# Lecture notes: designing a minibinder against an HD domain-containing protein

The target is an HD domain-containing protein from Eubacteriales Family XIII. Incertae Sedis; the sequence shown may be one domain of it.

Target sequence: MQIDKEKQQELFAKYNTPEHVQRHCNEVARVSVLIAESLIAKGFQINVKELRGAALVHDVLRTEKDHDKLGAEVLMDMKLPHEADLVRRHMIYHPFNCAEKFQEIDILCLADRLVKEDCYVGLDERMQYLIDKPGKTQERTARILKAKAHTQEIIYELEEVLGVTLDELCRKV

Starting binder: QGLAELQAYLAALPDEKRAEYERQWAEYLDDYGKNFFKNLLKNKGDEISINALDYEFDRGEEQAAEKFLAQIKASQ

Co-folded model of the target and the binder:
């Protein structure tokens, strides 16, 4: 009754998920689990199995309109309501809980904001990628920088709780 | 996929025509990106998460490529 790699691969095949999306889901799951396990070591109550399962398939329908809602419906049909809730919310979740109250949805959404394509790149590079998209304007840049500053504050709070930077925890050697 | 189809079509054109359509596509995509963000803020205000911005842009880019391809095919 959980989404493991075998079930993930079945879903990716069923919904013809592009390979680059599959790699993205895997990296988001890896980062999510690292953060979750570190928080558990600090006494947090995090359901890592549900978080990992949701992360592994959160973009399974990425090519479709409203892929968050459609992905959640798939998971509801599989009788995975907790994973479905995470997937349904991952694109519209706002604002983050403070680090002392971090939950599965905070971890998933933060990981998604730290991963570009199939690689943890950290907040600065991920936000710069958004800034540099076609049709750059001063208004769009300012809005993204505001969101970046808020996310950076949450990361600092989280790192204080964890005793390690996210780069030390998540960046591959 | 709209963008992949557009790129394949352009790659098959003679160099001069390909270069002209690539220039036109860059202008089309730039205009799309500016209007995308303006329309996003008008319709969603500050409520859409930054995570969704990337997805919404990429999906719109695919649709823009489909429209641009249809336009240049109609002009041939």
């Amino acid at each position: 009754m959980q989404i493991d790699k075998e079930k993930q691969q079945e879903l990716f095949a069923k919904y013809n998920t592009p390979e680059h999306v599959q790699r993205h889901c895997n990296e988001v799951a890896r980062v999510s689990v690292l953060i979750a396990e570190s928080l558990i070591a600090k006494g947090f109550q995090i359901n890592v199995k549900e978080l990992r399962g949701a992360a592994l398939v959160h973009d399974v329908l990425r090519t479709e309109k409203d892929h968050d809602k459609l992905g959640a419906e798939v998971l509801m049909d599989m009788k995975l309501p907790h994973e479905a809730d995470l997937v349904r919310r991952h694109m519209i979740y706002h604002p983050f809980n403070c680090a002392e109250k971090f939950q599965e949805i905070d971890i998933l959404c933060l990981a998604d904001r730290l991963v570009k394509e199939d690689c943890y790149v950290g907040l600065d590079e991920r936000m710069q990628y958004l800034i540099d998209k076609p049709g750059k304007t001063q208004e769009r840049t300012a809005r993204i920088l505001k969101a970046k500053a808020h996310t950076q504050e949450i990361i600092y709070e989280l790192e204080e709780v964890l005793g390690v930077t996210l780069d030390e925890l998540c960046r591959k050697v | 996929q709209g963008l992949a189809e557009l790129q394949a079509y352009l790659a098959a054109l003679p160099d001069e025509k390909r270069a002209e359509y690539e220039r036109q596509w860059a202008e089309y995509l730039d205009d799309y990106g500016k209007n995308f963000f303006k329309n996003l803020l008008k319709n969603k205000g500050d409520e859409i998460s930054i995570n969704a911005l990337d997805y919404e842009f990429d999906r719109g880019e695919e649709q823009a490529a489909e429209k641009f391809l249809a336009q240049i095919k109609a002009s041939q």

Every structure and every outcome described below was computed by a model; none was measured in a laboratory.

**Round 1.** The edit was L53K, on helix 3 of the binder. L53 made only a slight contact with the target's L130. The edited design was predicted to bind more weakly than the starting design, which stayed the incumbent. The binder shifted in its modelled pose, and K53 ended up against the target's M91. Elsewhere, the binder's F37 lost its contacts with the target's E139 and R143, while N51 gained a hydrogen bond to R126. A likely reason is that a charged lysine suits a position near a nonpolar leucine less well than the original leucine did.

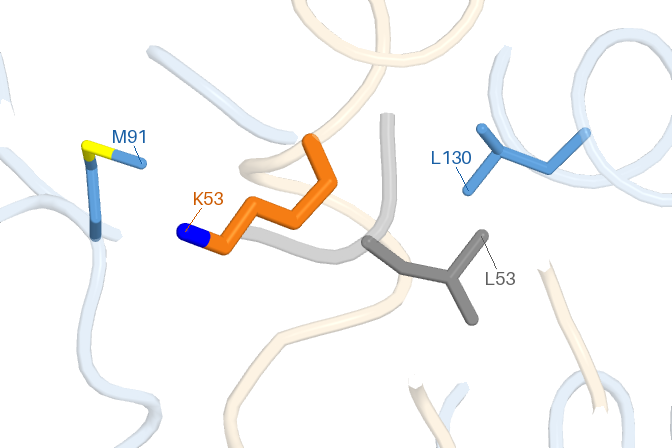
Close-up of L53K, with the old side chain in gray, the new one in orange, and the target's M91 and L130 in blue. Each close-up shows one of several predicted models, with close polar atoms joined by dashes; the text goes by what most predictions agree on, which may be fewer bonds.

**Round 2.** Two edits on helix 3 were made to the incumbent together: F57H and R59K. F57 lay against the target's K133 and P134. R59 hydrogen-bonded to the backbone of T63 and rested against K65. Predicted affinity was lower for the pair, so the incumbent stayed. H57 kept both of its neighbors and added a side-chain hydrogen bond to the backbone of P134, but K59 was left with only a slight contact with E64. The loss of R59's interactions may have outweighed the new bond at 57, though the round cannot separate the two edits.

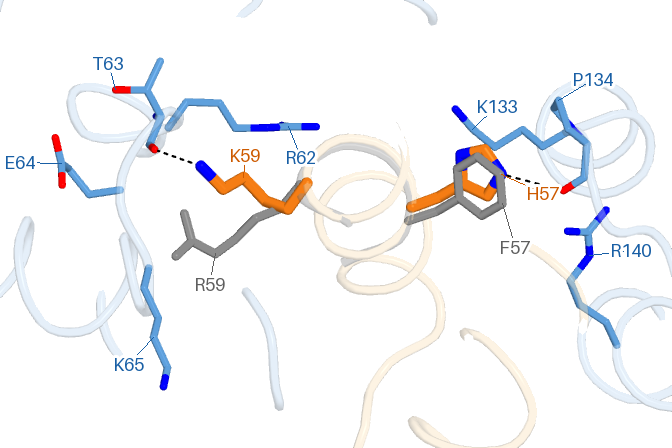
Close-up of F57H and R59K, with the target's R62, T63, E64, K65, K133, P134 and R140.

**Round 3.** Position 57 was edited again, this time alone: F57I. In the incumbent, F57 still touched the target's K133 and P134. This edit was predicted to be beneficial, and the design carrying I57 became the new incumbent. I57 kept K133, gave up P134 and reached R140. Elsewhere, the binder's K44 formed a salt bridge with D66, while F37 lost its contact with R143. A compact, nonpolar side chain may simply fit this spot better than a broad ring.

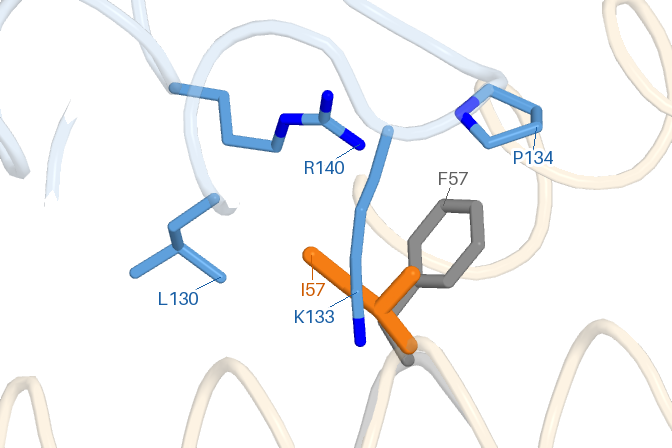
Close-up of F57I, with the target's L130, K133, P134 and R140.

**Round 4.** Two edits on helix 2 came next: F37Y and K44E. F37 rested against the target's E139 and R140, and K44 held the salt bridge with D66. The pair was predicted to be neutral, and the incumbent was kept. Y37 stayed on R140, let go of E139 and gained a hydrogen bond to R143. E44 had no lasting contact with the target. One plausible reading is that the tyrosine's new polar contact was offset by the loss of K44's attraction to the acidic D66.

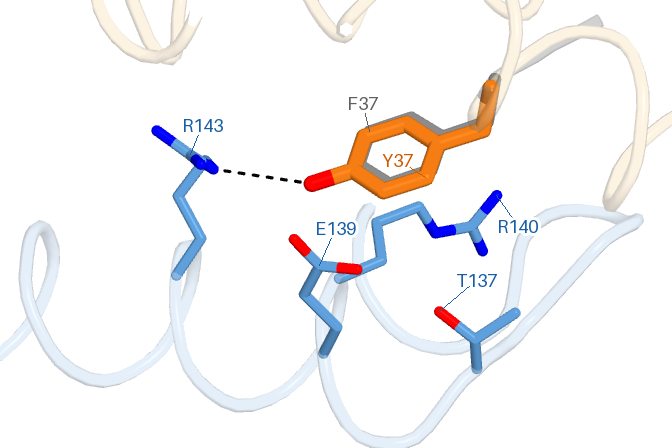
Close-up of F37Y, with the target's T137, E139, R140 and R143.

**Round 5.** F37Y was tried on the same incumbent with a different partner, N43E, also on helix 2. F37 again started against the target's E139 and R140, while N43 had no lasting contact. This version was predicted to bind more tightly, and it became the new incumbent, with Y37 and E43. Y37 again touched R140 and hydrogen-bonded to R143. E43, like N43 before it, made no lasting contact, and the binder's S49 exchanged I92 for Y93. The tyrosine's ability to combine ring contact with a hydrogen bond is the likelier source of the gain, but F37Y was never tested alone.

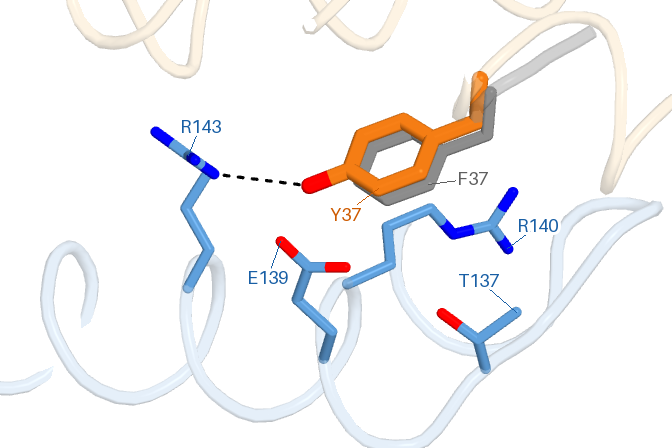
Close-up of F37Y, with the target's T137, E139, R140 and R143.

**Round 6.** The single edit E43Q removed the charge just introduced at position 43, where E43 had no lasting contact with the target. Predicted affinity was essentially unchanged, and the incumbent stayed. Q43 made no lasting contact either. Around it, Y37 lost its hydrogen bond to the target's R143, while the backbone of the binder's I48 gained one to the same residue. With neither side chain engaged, a small effect is unsurprising; the charge at 43 appeared to matter little here.

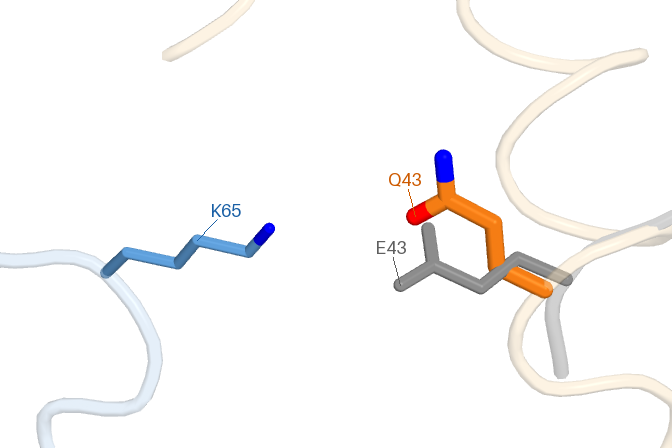
Close-up of E43Q, with the target's K65.

**Round 7.** Two helix 3 edits were combined: N51E and D54A. N51 hydrogen-bonded to the backbone of the target's C109 and to D112 and R113. D54 formed salt bridges with R126 and K133 and touched L130. The outcome was predicted to be about level with the incumbent, which was retained. E51 made a salt bridge with R113 but sat close to the like-charged D112. A54 kept only L130. At position 51, attraction to the arginine may have been balanced by repulsion from the aspartate. D54's two salt bridges, meanwhile, disappeared without a visible penalty for the pair.

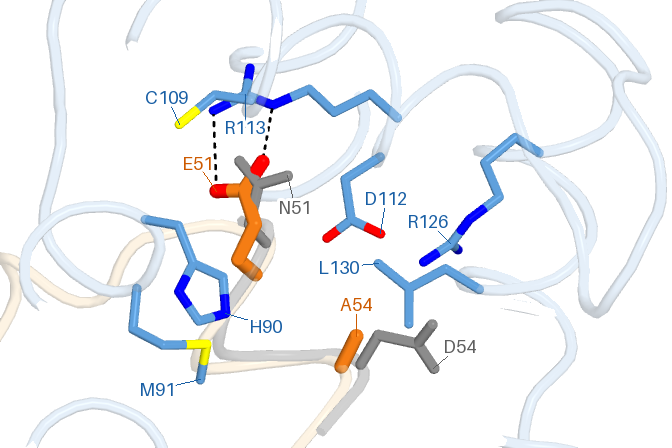
Close-up of N51E and D54A, with the target's H90, M91, C109, D112, R113, R126 and L130.

**Round 8.** The edits were D30S on helix 2 and I50F on helix 3. D30 lightly touched the target's G135 and K136. I50 was well surrounded, against R113, L130, I144 and A147. The pair was predicted to be strongly deleterious, and the incumbent stayed. S30 kept a light touch on G135. F50 held R113, L130 and A147 and added M127, but lost I144. The larger ring may not fit a space that suited isoleucine, although this round alone does not clear D30S.

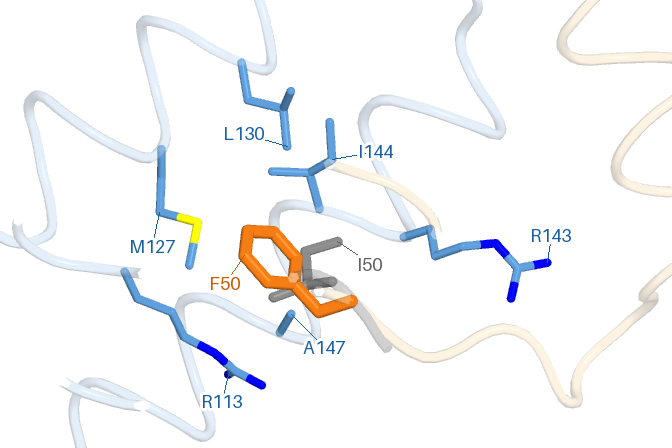
Close-up of I50F, with the target's R113, M127, L130, R143, I144 and A147.

**Round 9.** K34Y was tried alone on helix 2. K34 lay against the target's G135 and T137. The edit was predicted to weaken binding, and the incumbent was retained. Y34 kept T137 but lost G135. Farther away, Y37's hydrogen bond and D46's salt bridge, both with the target's R143, disappeared. The rigid, bulky ring may settle less well beside this loop than lysine's long, flexible chain.

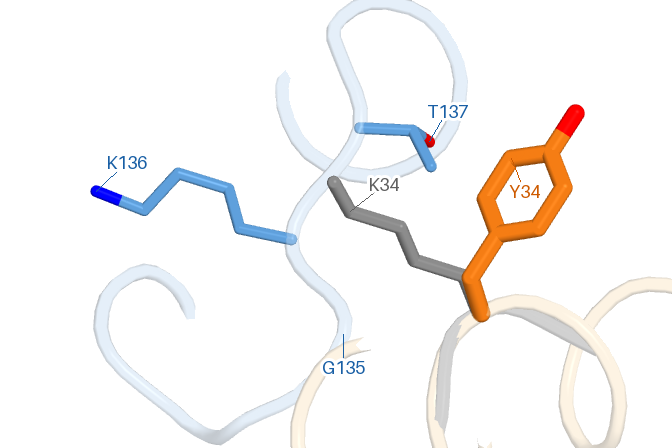
Close-up of K34Y, with the target's G135, K136 and T137.

**Round 10.** Two edits seen earlier in other pairings were joined: D30S and N51E. D30 lightly touched the target's G135 and K136; N51 hydrogen-bonded to the backbone of C109 and to D112 and R113. The combination was predicted to be neutral, and the incumbent stayed. S30 still brushed G135. E51 again paired with R113 while sitting near D112, so the same balance of attraction and repulsion may apply. Since D30S was tolerated here, the heavy loss in Round 8 more likely came from I50F.

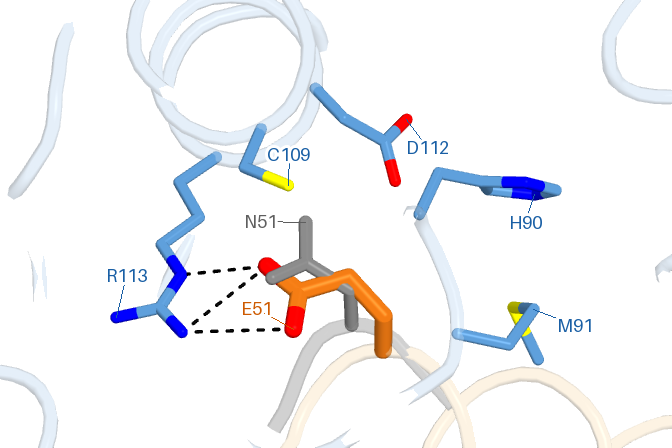
Close-up of N51E, with the target's H90, M91, C109, D112 and R113.

**Round 11.** D58N, on helix 3, was a single edit that removed a charge with little change in size. D58 formed salt bridges with the target's R62 and K133. Predicted affinity was lower, and the incumbent was kept. N58 retained a hydrogen bond to K133 but no listed contact with R62. The likely reason is direct: a neutral side chain cannot match the attraction of a negative one between two positive residues.

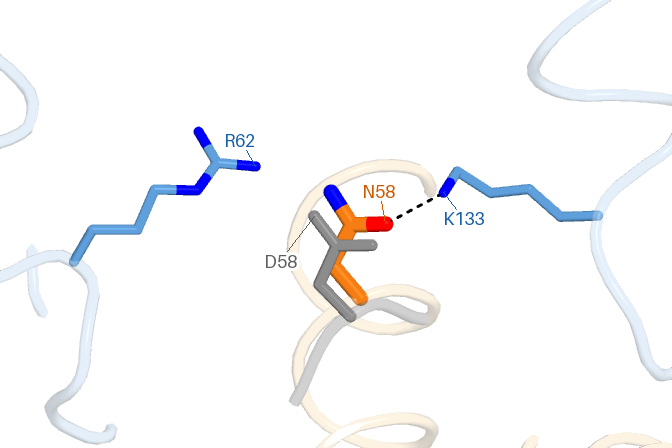
Close-up of D58N, with the target's R62 and K133.

**Round 12.** The edits were E47I, in the loop between helices 2 and 3, and R59E, on helix 3. E47 lightly touched the target's Y93. R59 rested against K65 despite their like charges. The pair was predicted to bind more weakly, leaving the incumbent in place. I47 lightly touched I92, and E59 lightly touched R62. Y37's hydrogen bond to R143 was also lost. Removing the clash of charges at 59 brought no predicted benefit, and the contacts do not settle which edit did the harm.

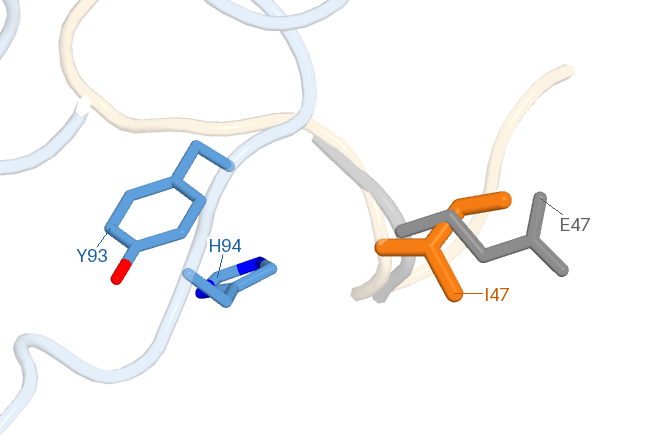
Close-up of E47I, with the target's Y93 and H94.

**Round 13.** L29A on helix 2 was combined with D54S on helix 3. L29 lay against the target's P134; D54 formed salt bridges with R126 and K133 and touched L130. The pair was predicted to be beneficial, and the design with A29 and S54 became the new incumbent. A29 still reached P134, and S54 kept L130 while hydrogen-bonding to R126. The binder's D30 gained a hydrogen bond to the backbone of G135, and Y37 gained contact with E139, including a hydrogen bond. The smaller side chains may have allowed these neighbors to settle more closely, but the edits' separate shares are unknown.

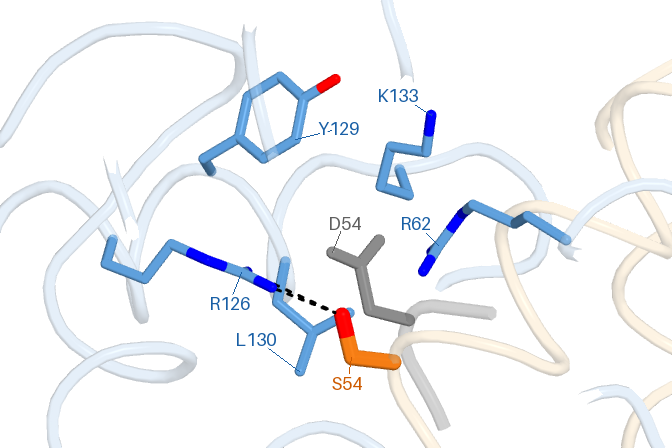
Close-up of D54S, with the target's R62, R126, Y129, L130 and K133.

**Round 14.** Y37S and I57W were made together. Y37 hydrogen-bonded to the target's E139 and R143 and lay against E139 and R140. I57 touched L130, K133 and R140. The double edit was predicted to be deleterious, and the incumbent stayed. S37 retained only a slight contact with R140, whereas W57 kept all of I57's neighbors and added I144. Serine is probably too small to replace tyrosine's contacts, though the bulky tryptophan may also have contributed.

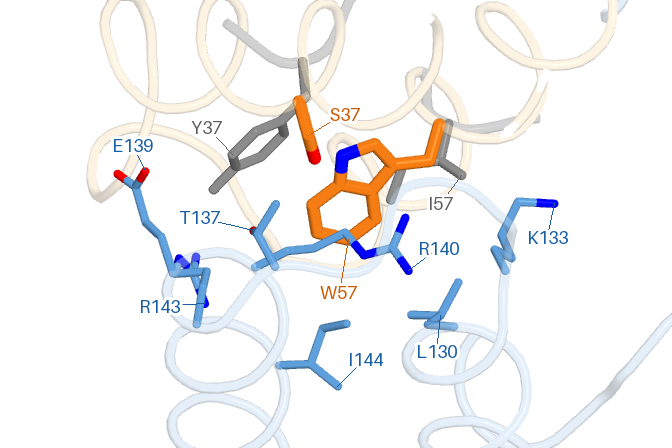
Close-up of Y37S and I57W, with the target's L130, K133, T137, E139, R140, R143 and I144.

**Round 15.** The edits were L41A on helix 2 and R59N on helix 3. L41 lightly touched the target's E139 and R143, and R59 sat near the like-charged K65. The pair was predicted to bind more weakly, so the incumbent was unchanged. Neither A41 nor N59 kept a lasting contact. Salt bridges from the binder's E43 to K65 and from D46 to R143 also vanished. Shortening both side chains may have cost useful contact, but the shares cannot be divided.

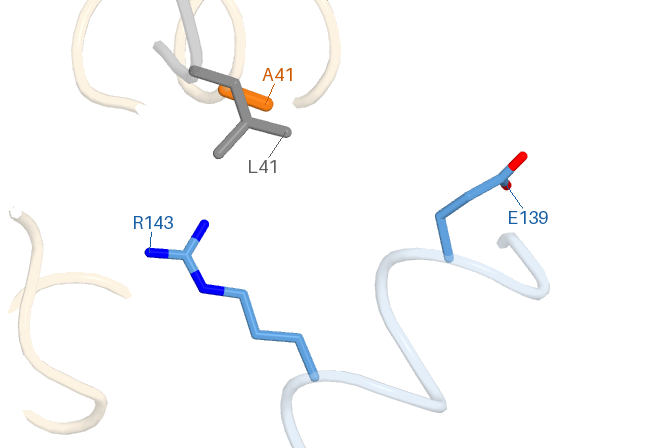
Close-up of L41A, with the target's E139 and R143.

The best design overall was therefore the one from Round 13, carrying L29A, F37Y, N43E, D54S and F57I. It was predicted to bind far more tightly than the starting design.

Best design: QGLAELQAYLAALPDEKRAEYERQWAEYADDYGKNFYKNLLKEKGDEISINALSYEIDRGEEQAAEKFLAQIKASQ

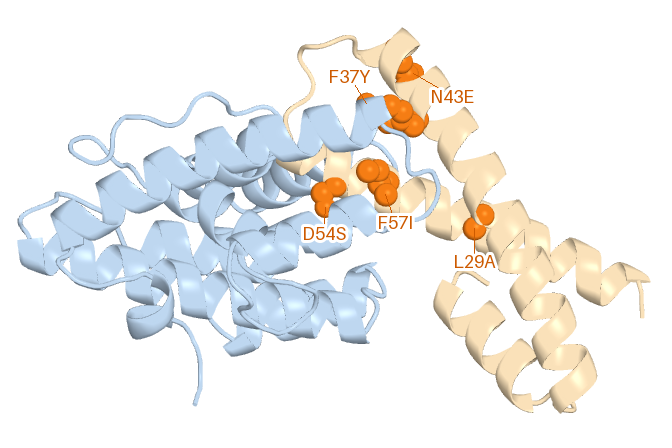
The whole complex, with the target in pale blue, the binder in pale orange, and the side chains that differ from the start as orange spheres.

**What this target wants from a binder**

The predictions favor a binder whose helices 2 and 3 carry most of the interface. On helix 3, position 50 favors isoleucine among the target's R113, L130, I144 and A147; phenylalanine there is the likely cause of the largest predicted loss. Position 57 favors a compact nonpolar side chain beside L130, K133 and R140. Isoleucine improved on phenylalanine by itself, while histidine and tryptophan appeared only in weaker pairs. Position 53 favors leucine over lysine.

Position 58 favors a negative charge facing R62 and K133, as the single edit to asparagine showed. Position 54 is less demanding: serine was part of an improvement and alanine part of a neutral pair, so its original salt bridges do not seem essential. Position 51 accepted asparagine or glutamate, the latter only in neutral pairs.

On helix 2, position 37 favors tyrosine, which can touch R140 and hydrogen-bond with E139 and R143, though its benefit was never isolated. Position 34 favors lysine over tyrosine beside G135 and T137. Alanine was acceptable at position 29 alongside D54S, and position 43 tolerated either glutamate or glutamine.

The predictions advise against enlarging the side chain at 50, neutralizing 58, or placing a charge at 53. They also counsel caution at 59: lysine, glutamate and asparagine all appeared in weaker designs, but always with another edit, so arginine is the safer choice rather than a proven requirement.